The target is an acyl carrier protein from Bacteroidales, a member of the family of small proteins that hold growing acyl chains during biosynthesis.

Target sequence: IFTMEINEFIEKFAEVVEVEDASALNADTKFRDLDEWSSLAGLSVITMFDEDFNVELTVAEFRQAVTVGDLYNMLEK

The binder is a nanobody (VHH) of 116 residues. Both chains are numbered sequentially, so no antibody numbering scheme applies.

Starting design: EVQLVESGGGQVETGGSLRLSCQASGSYSSISFVAWFRQRPGKEREFVATILMRSGSITYGSSVKGRFTISRDNAKSTVYLQMNSLKPEDTAVYYCYALYSGGRSWGQGTQVTVSS

The site centres on a target helix bearing S39, L40, L43, S44, I46, T47, D50 and E51. It extends over the following stretch, N54 to V59, and takes in V16 and E18. All structures and binding outcomes here come from computer prediction, and none is measured in the laboratory.

Each candidate mutates the binder and is compared with the reference, the best design so far, which is initially the starting design.

## Candidate 1: F33L+R54H

F33L+R54H is predicted to bind worse. In the reference, F33 in CDR1 lies against target L40 and L43. R54 in CDR2 forms a salt bridge with target D50 and hydrogen bonds to that residue's backbone and to target N54. The candidate has no reliable pose. Histidine is shorter than arginine and usually neutral, which may matter, but either mutation could be responsible.

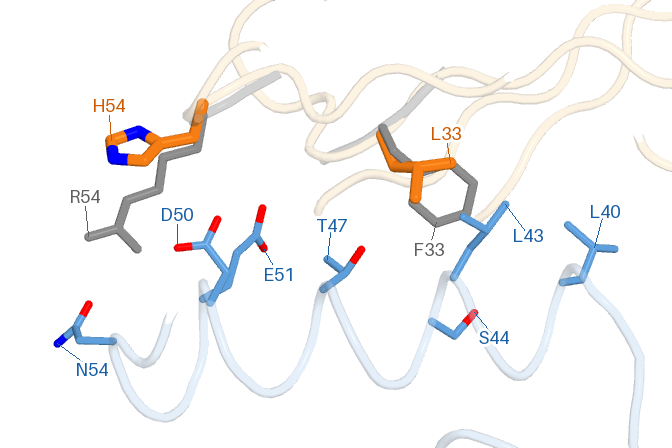
F33L+R54H overlaid on the reference pose near target L40, L43, D50 and N54, with old side chains gray, new ones orange and target residues blue. Each close-up shows one of several predicted models, with close polar atoms joined by dashes; only those that persist from model to model count as bonds in the text.

## Candidate 2: R54K+S55D

The predicted effect of R54K+S55D is negative, and the binder's placement becomes uncertain. Lysine keeps the charge of R54 but lacks its branched set of hydrogen bond donors. Neighbouring S55 only grazes target E56, and an aspartate there could be repelled by it. Both explanations are plausible.

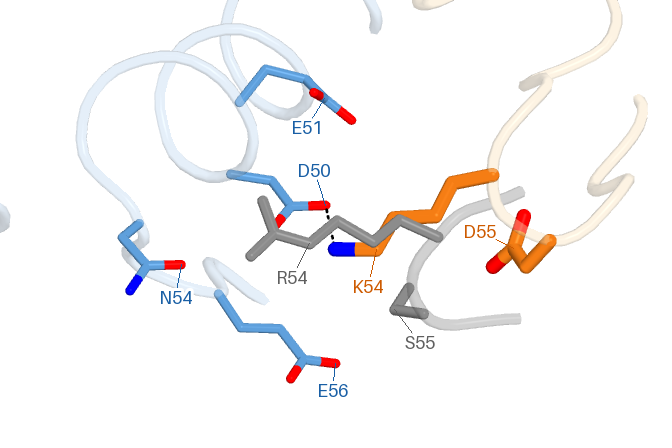
R54K+S55D beside target D50, E51, N54 and E56.

## Candidate 3: R104I

With R104I, the design is expected to be a much weaker binder. R104 in CDR3 makes a salt bridge to target E18, which isoleucine cannot form, and no dependable pose emerges. The charge pair may help hold this edge of the interface in place.

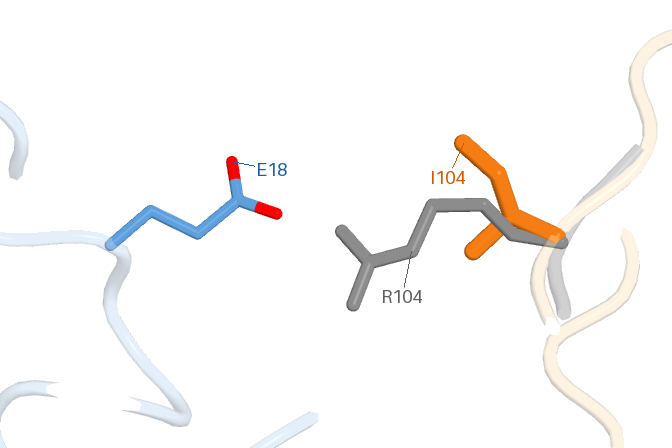
R104I overlaid on the reference pose, next to target E18.

## Candidate 4: V34I+R54K

V34I+R54K scores below the reference. V34 in CDR1 has no consistent contact with the target, and the candidate again lacks a trustworthy pose. Two unfavorable candidates now share R54K, suggesting that charge alone cannot replace arginine's hold on target D50 and N54, although neither tests it separately.

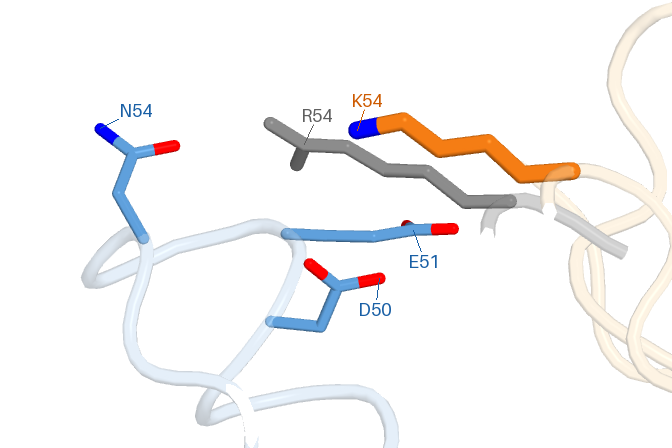
R54K near target D50, E51 and N54.

## Candidate 5: T59F

T59F is predicted to bind better and becomes the reference. Threonine at this CDR2 position touches target V59, while phenylalanine reaches target I46 as well. The larger ring probably covers a hydrophobic patch that threonine leaves exposed.

Other contacts shift too. Binder F33 gains target T47, binder F37 gains target L43 and binder L52 gains target D50, while binder F47 leaves target S39.

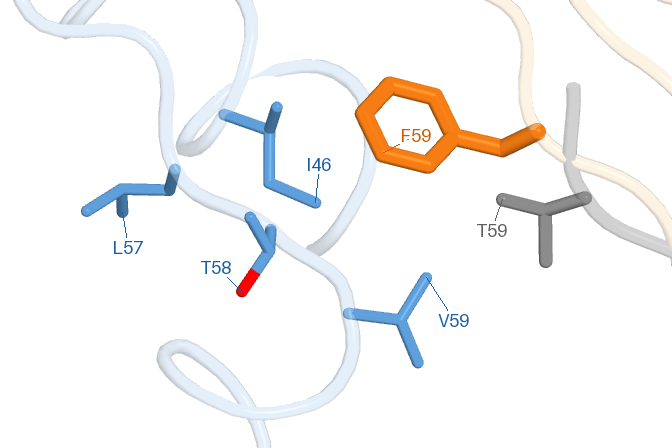
T59F with target I46, L57, T58 and V59.

## Candidate 6: S32R+S57T

S32R+S57T leaves predicted binding about unchanged and is not kept. In CDR1, the hydrogen bond from S32 to target E51 gives way to salt bridges from arginine to target E51 and D52. Position 57 in CDR2 only brushes target E56 with either side chain. New charge pairs need not pay off, perhaps because they must displace water and restrain a flexible side chain.

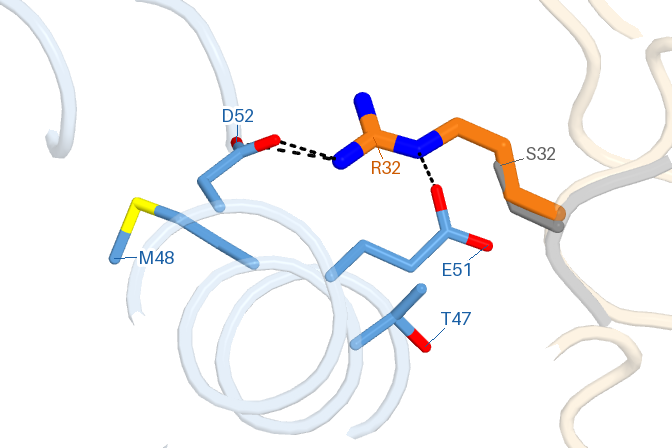
S32R near target T47, M48, E51 and D52.

## Candidate 7: A35M+S57K

A35M+S57K scores far below the reference. Binder A35 has only marginal contact with target L43, as does binder S57 with target E56, and the candidate cannot be placed with confidence. Methionine may crowd the space beside the target helix, but its effect cannot be separated from the lysine's.

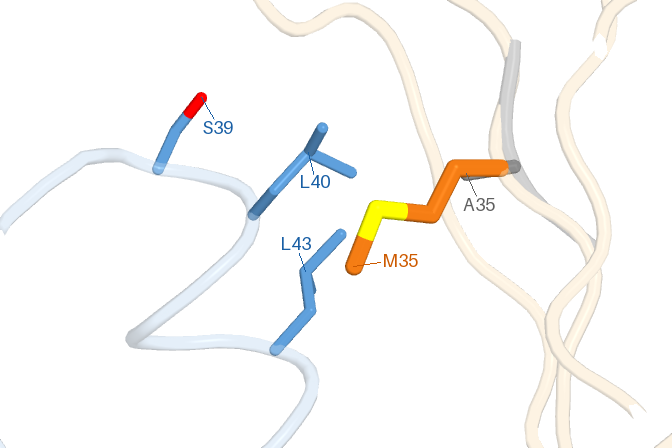
A35M overlaid on the reference pose, near target S39, L40 and L43.

## Candidate 8: S32T

S32T is expected to hurt binding greatly. Serine hydrogen bonds to target E51, and although threonine retains the hydroxyl, it yields no reliable pose. Size is an unlikely cause, since arginine is tolerated here in candidate 6. Branching next to the backbone might disturb CDR1, but the contacts offer no answer.

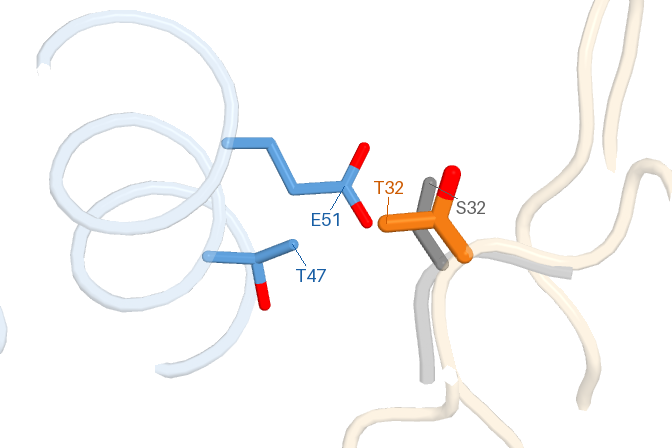
S32T beside target T47 and E51.

## Candidate 9: F33A+Y97F

The predicted effect of F33A+Y97F is positive, and both mutations carry forward into the new reference. F33 touches target L43 and T47, whereas alanine touches only T47. In CDR3, Y97 rests on target L40, and phenylalanine adds target L43. Binder L99 also gains target S44, while binder S32 trades its hydrogen bond to target E51 for packing.

Removing a ring and a hydroxyl may let the helix settle against a more closely fitting nonpolar surface. The credit belongs to the pair.

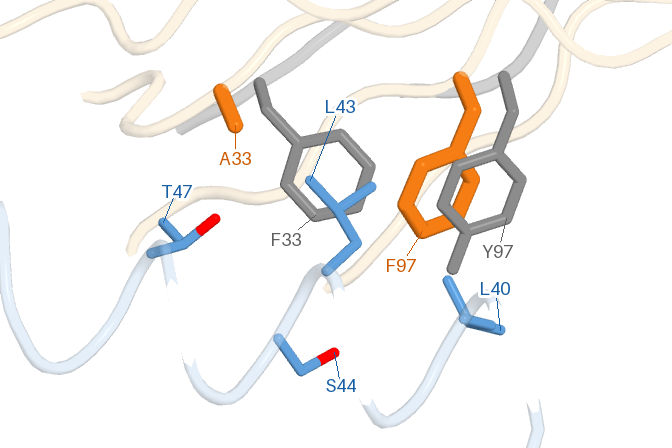
F33A+Y97F against target L40, L43, S44 and T47.

## Candidate 10: R54Y+S57Y

R54Y+S57Y is predicted to bind much worse. Tyrosine at binder position 54 packs against target D50, E51 and N54 and still hydrogen bonds to N54, but loses the salt bridge and backbone hydrogen bond to D50. At binder position 57, a hydrogen bond to target E56 is replaced by packing on target E56 and T58. Aromatic contact seems a poor exchange for polar bonds on this acidic surface.

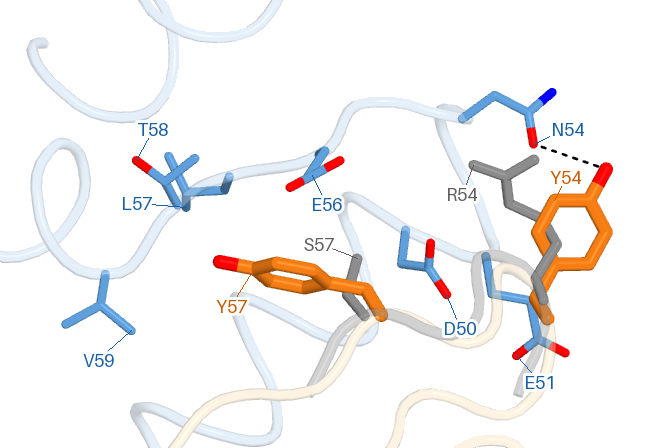
R54Y+S57Y along target D50, E51, N54 and E56 to V59.

## Candidate 11: A33L

A33L scores far below the reference. Alanine contacts target T47, while leucine contacts target L43 instead. Binder F97 loses L43, and binder R104 loses a hydrogen bond to the backbone of target V16. Despite some gains elsewhere, including binder W106 on target L40, the larger side chain appears to disrupt its neighbours' fit.

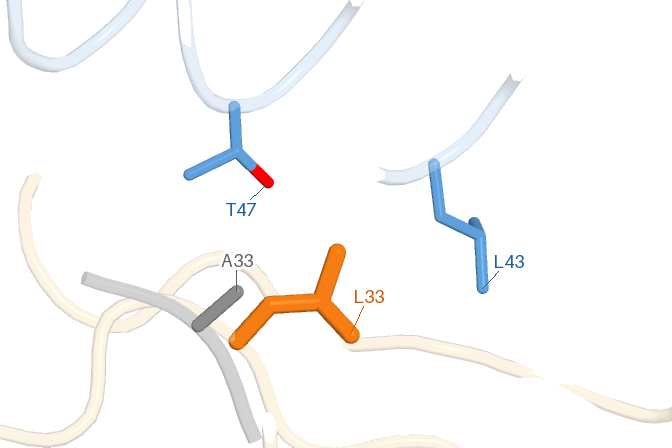
A33L with target L43 and T47.

## Candidate 12: F97I

F97I is expected to give a stronger binder, and it becomes the reference. Phenylalanine touches target L40 and L43, but isoleucine touches only L40. Binder L99 takes up the contact with L43, and binder S55 gains a hydrogen bond from its backbone to target D50. A compact hydrophobic residue may let the surrounding loops sit better, even as it makes less contact itself.

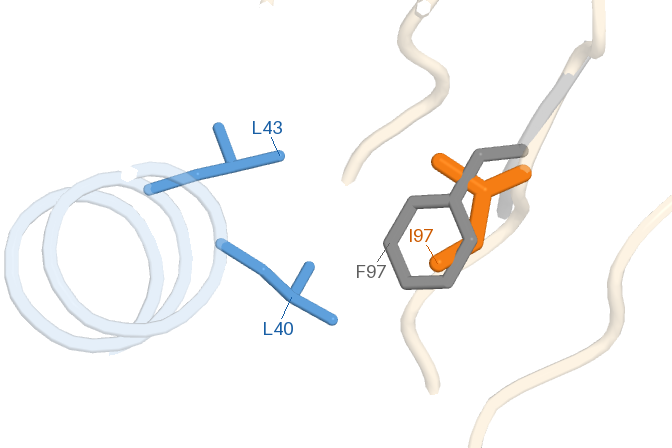
F97I beside target L40 and L43.

## Candidate 13: R104T

R104T is predicted to bind worse. In the current reference, R104 pairs with target E18, lies against target L40, and hydrogen bonds to target S44 and the backbone of target V16. Threonine makes no lasting contact, probably because it has neither the reach nor the charge.

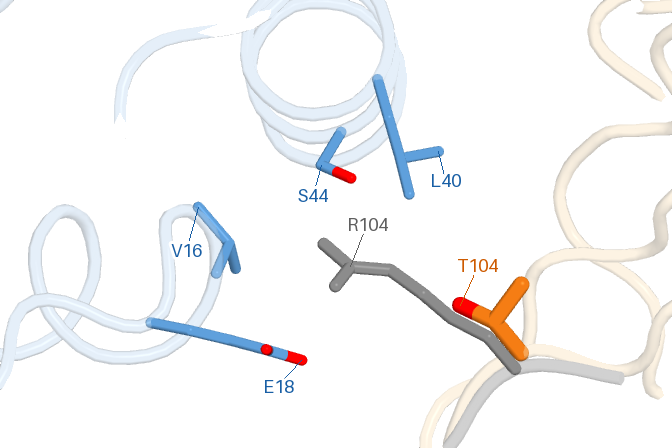
R104T with target V16, E18, L40 and S44.

## Candidate 14: L52Y

The predicted effect of L52Y is strongly negative. Leucine in CDR2 sits on target T47 and D50, whereas tyrosine lies on target L43 and I46. Binder A33 loses T47, binder F37 loses L43, and binder R54 loses its bond to the backbone of target D50. The ring finds hydrophobic partners, but seemingly at the cost of dislodging established contacts.

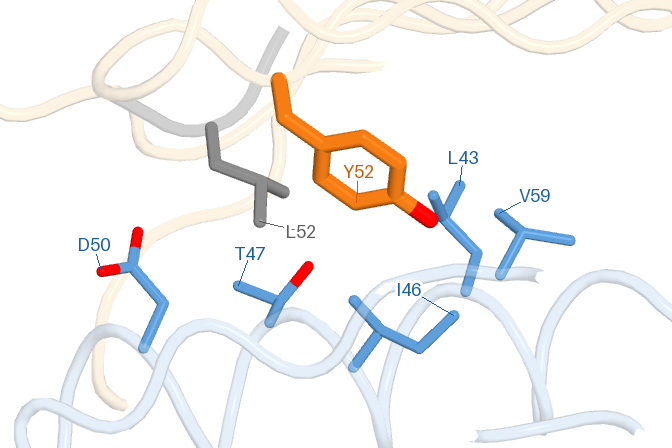
L52Y among target L43, I46, T47, D50 and V59.

## Candidate 15: T50N

T50N is expected to hurt binding. Both side chains at this CDR2 position touch target L43, and binder S57 gains packing on target E56, so the contacts do not explain the decline. A polar amide may suit a leucine surface less well than threonine, which offers a methyl group.

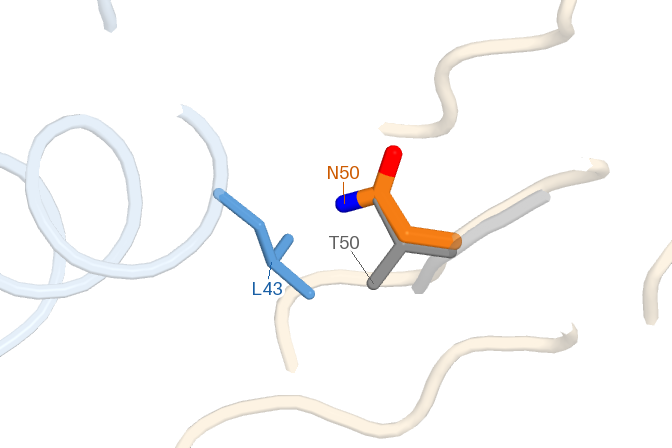
T50N next to target L43.

## Candidate 16: T50Y

T50Y also scores below the reference. Tyrosine retains target L43, but binder F37 loses it, binder L52 loses target T47, and the backbone of binder S55 no longer bonds to target D50. The ring is probably too bulky, and together with T50N this suggests a snug position suited to threonine.

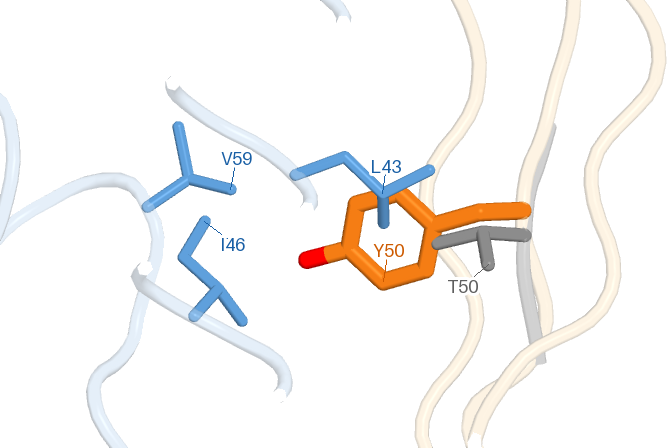
T50Y near target L43, I46 and V59.

## Candidate 17: R104G

R104G is expected to make a weaker binder. Removing the side chain erases the steady contacts with target V16, E18, L40 and S44. Binder L99 also loses target S44 and T47, and binder S57 loses its hydrogen bond to target E56. The arginine may therefore steady the wider interface, although glycine could also loosen CDR3.

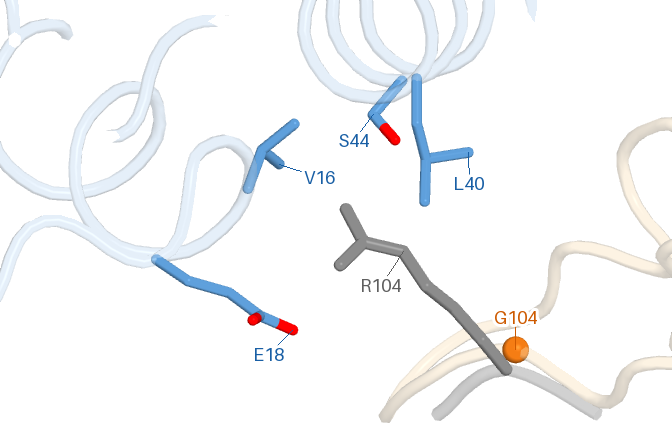
R104G with target V16, E18, L40 and S44.

## Candidate 18: R104K

R104K scores about level with the reference and is not adopted. Lysine keeps the salt bridge to target E18 and the packing on target L40, but drops the hydrogen bonds to target V16 and S44. Set against isoleucine, threonine and glycine, this implies that a long, positively charged side chain matters more than those hydrogen bonds.

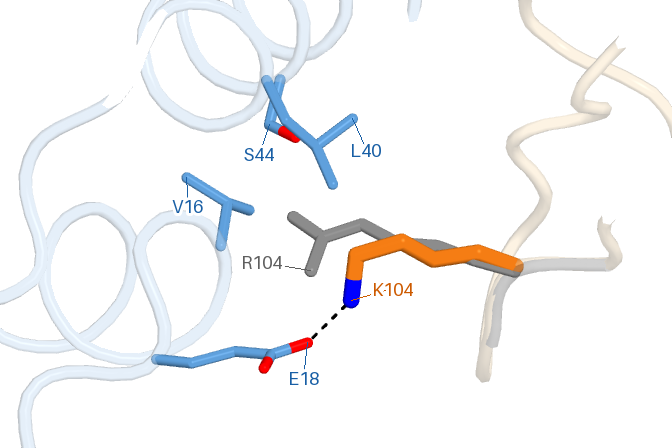
R104K beside target V16, E18, L40 and S44.

## Candidate 19: L52I

L52I is predicted to bind far worse. Isoleucine keeps target D50 but exchanges target T47 for I46. Binder A33 loses T47 too, and binder S32 and R54 lose their packing on target E51 and N54, respectively. Leucine and isoleucine are isomers, so shape is the likely issue, and both replacements tried here give up T47.

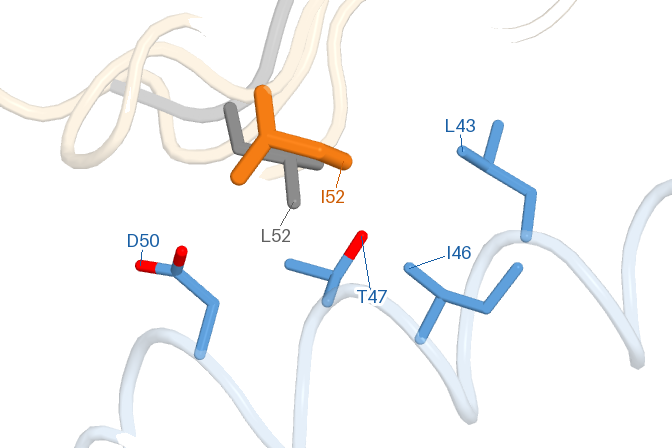
L52I near target L43, I46, T47 and D50.

## What the target wants from a binder

The best design overall is candidate 12, which differs from the start by F33A, T59F and Y97I. It is predicted to bind far better than the starting design, and its interface is modelled with confidence.

Final design: EVQLVESGGGQVETGGSLRLSCQASGSYSSISAVAWFRQRPGKEREFVATILMRSGSIFYGSSVKGRFTISRDNAKSTVYLQMNSLKPEDTAVYYCIALYSGGRSWGQGTQVTVSS

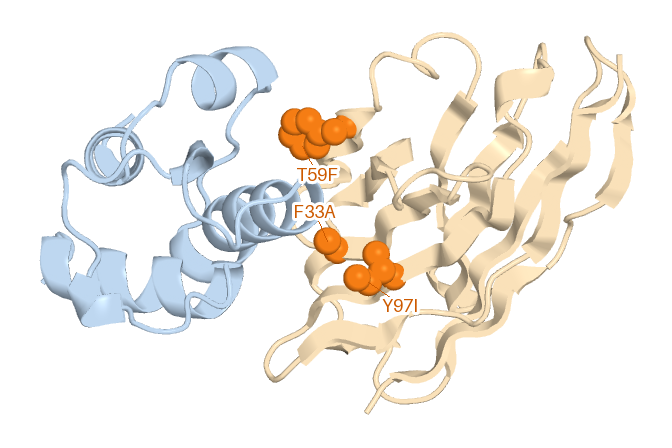
The final complex, with the target pale blue, the binder pale orange and the side chains that differ from the start as orange spheres.

The predictions favor a closely fitted, mostly nonpolar surface over target L40, L43, I46, T47 and V59. On the binder, this means a small alanine at 33, threonine at 50, leucine at 52 and a compact isoleucine at 97, supported by F37 and L99, which are never varied. Binder position 59 benefits from an aromatic ring that spans target I46 and V59.

At the acidic edges, the predictions favor long, positive side chains. Binder position 104 takes arginine or lysine to reach target E18. Arginine at binder position 54 engages target D50 and N54, and every candidate replacing it fares worse, though each carries a second mutation. Binder S55 and S57 add hydrogen bonds to target D50 and E56.

The predictions argue against extra bulk at binder positions 33, 50 and 52, and against losing the charge at 104. Seemingly mild swaps such as S32T, T50N and L52I are also unfavorable. On this target, a side chain is best judged by how well it preserves its neighbours' contacts as well as by those it makes itself.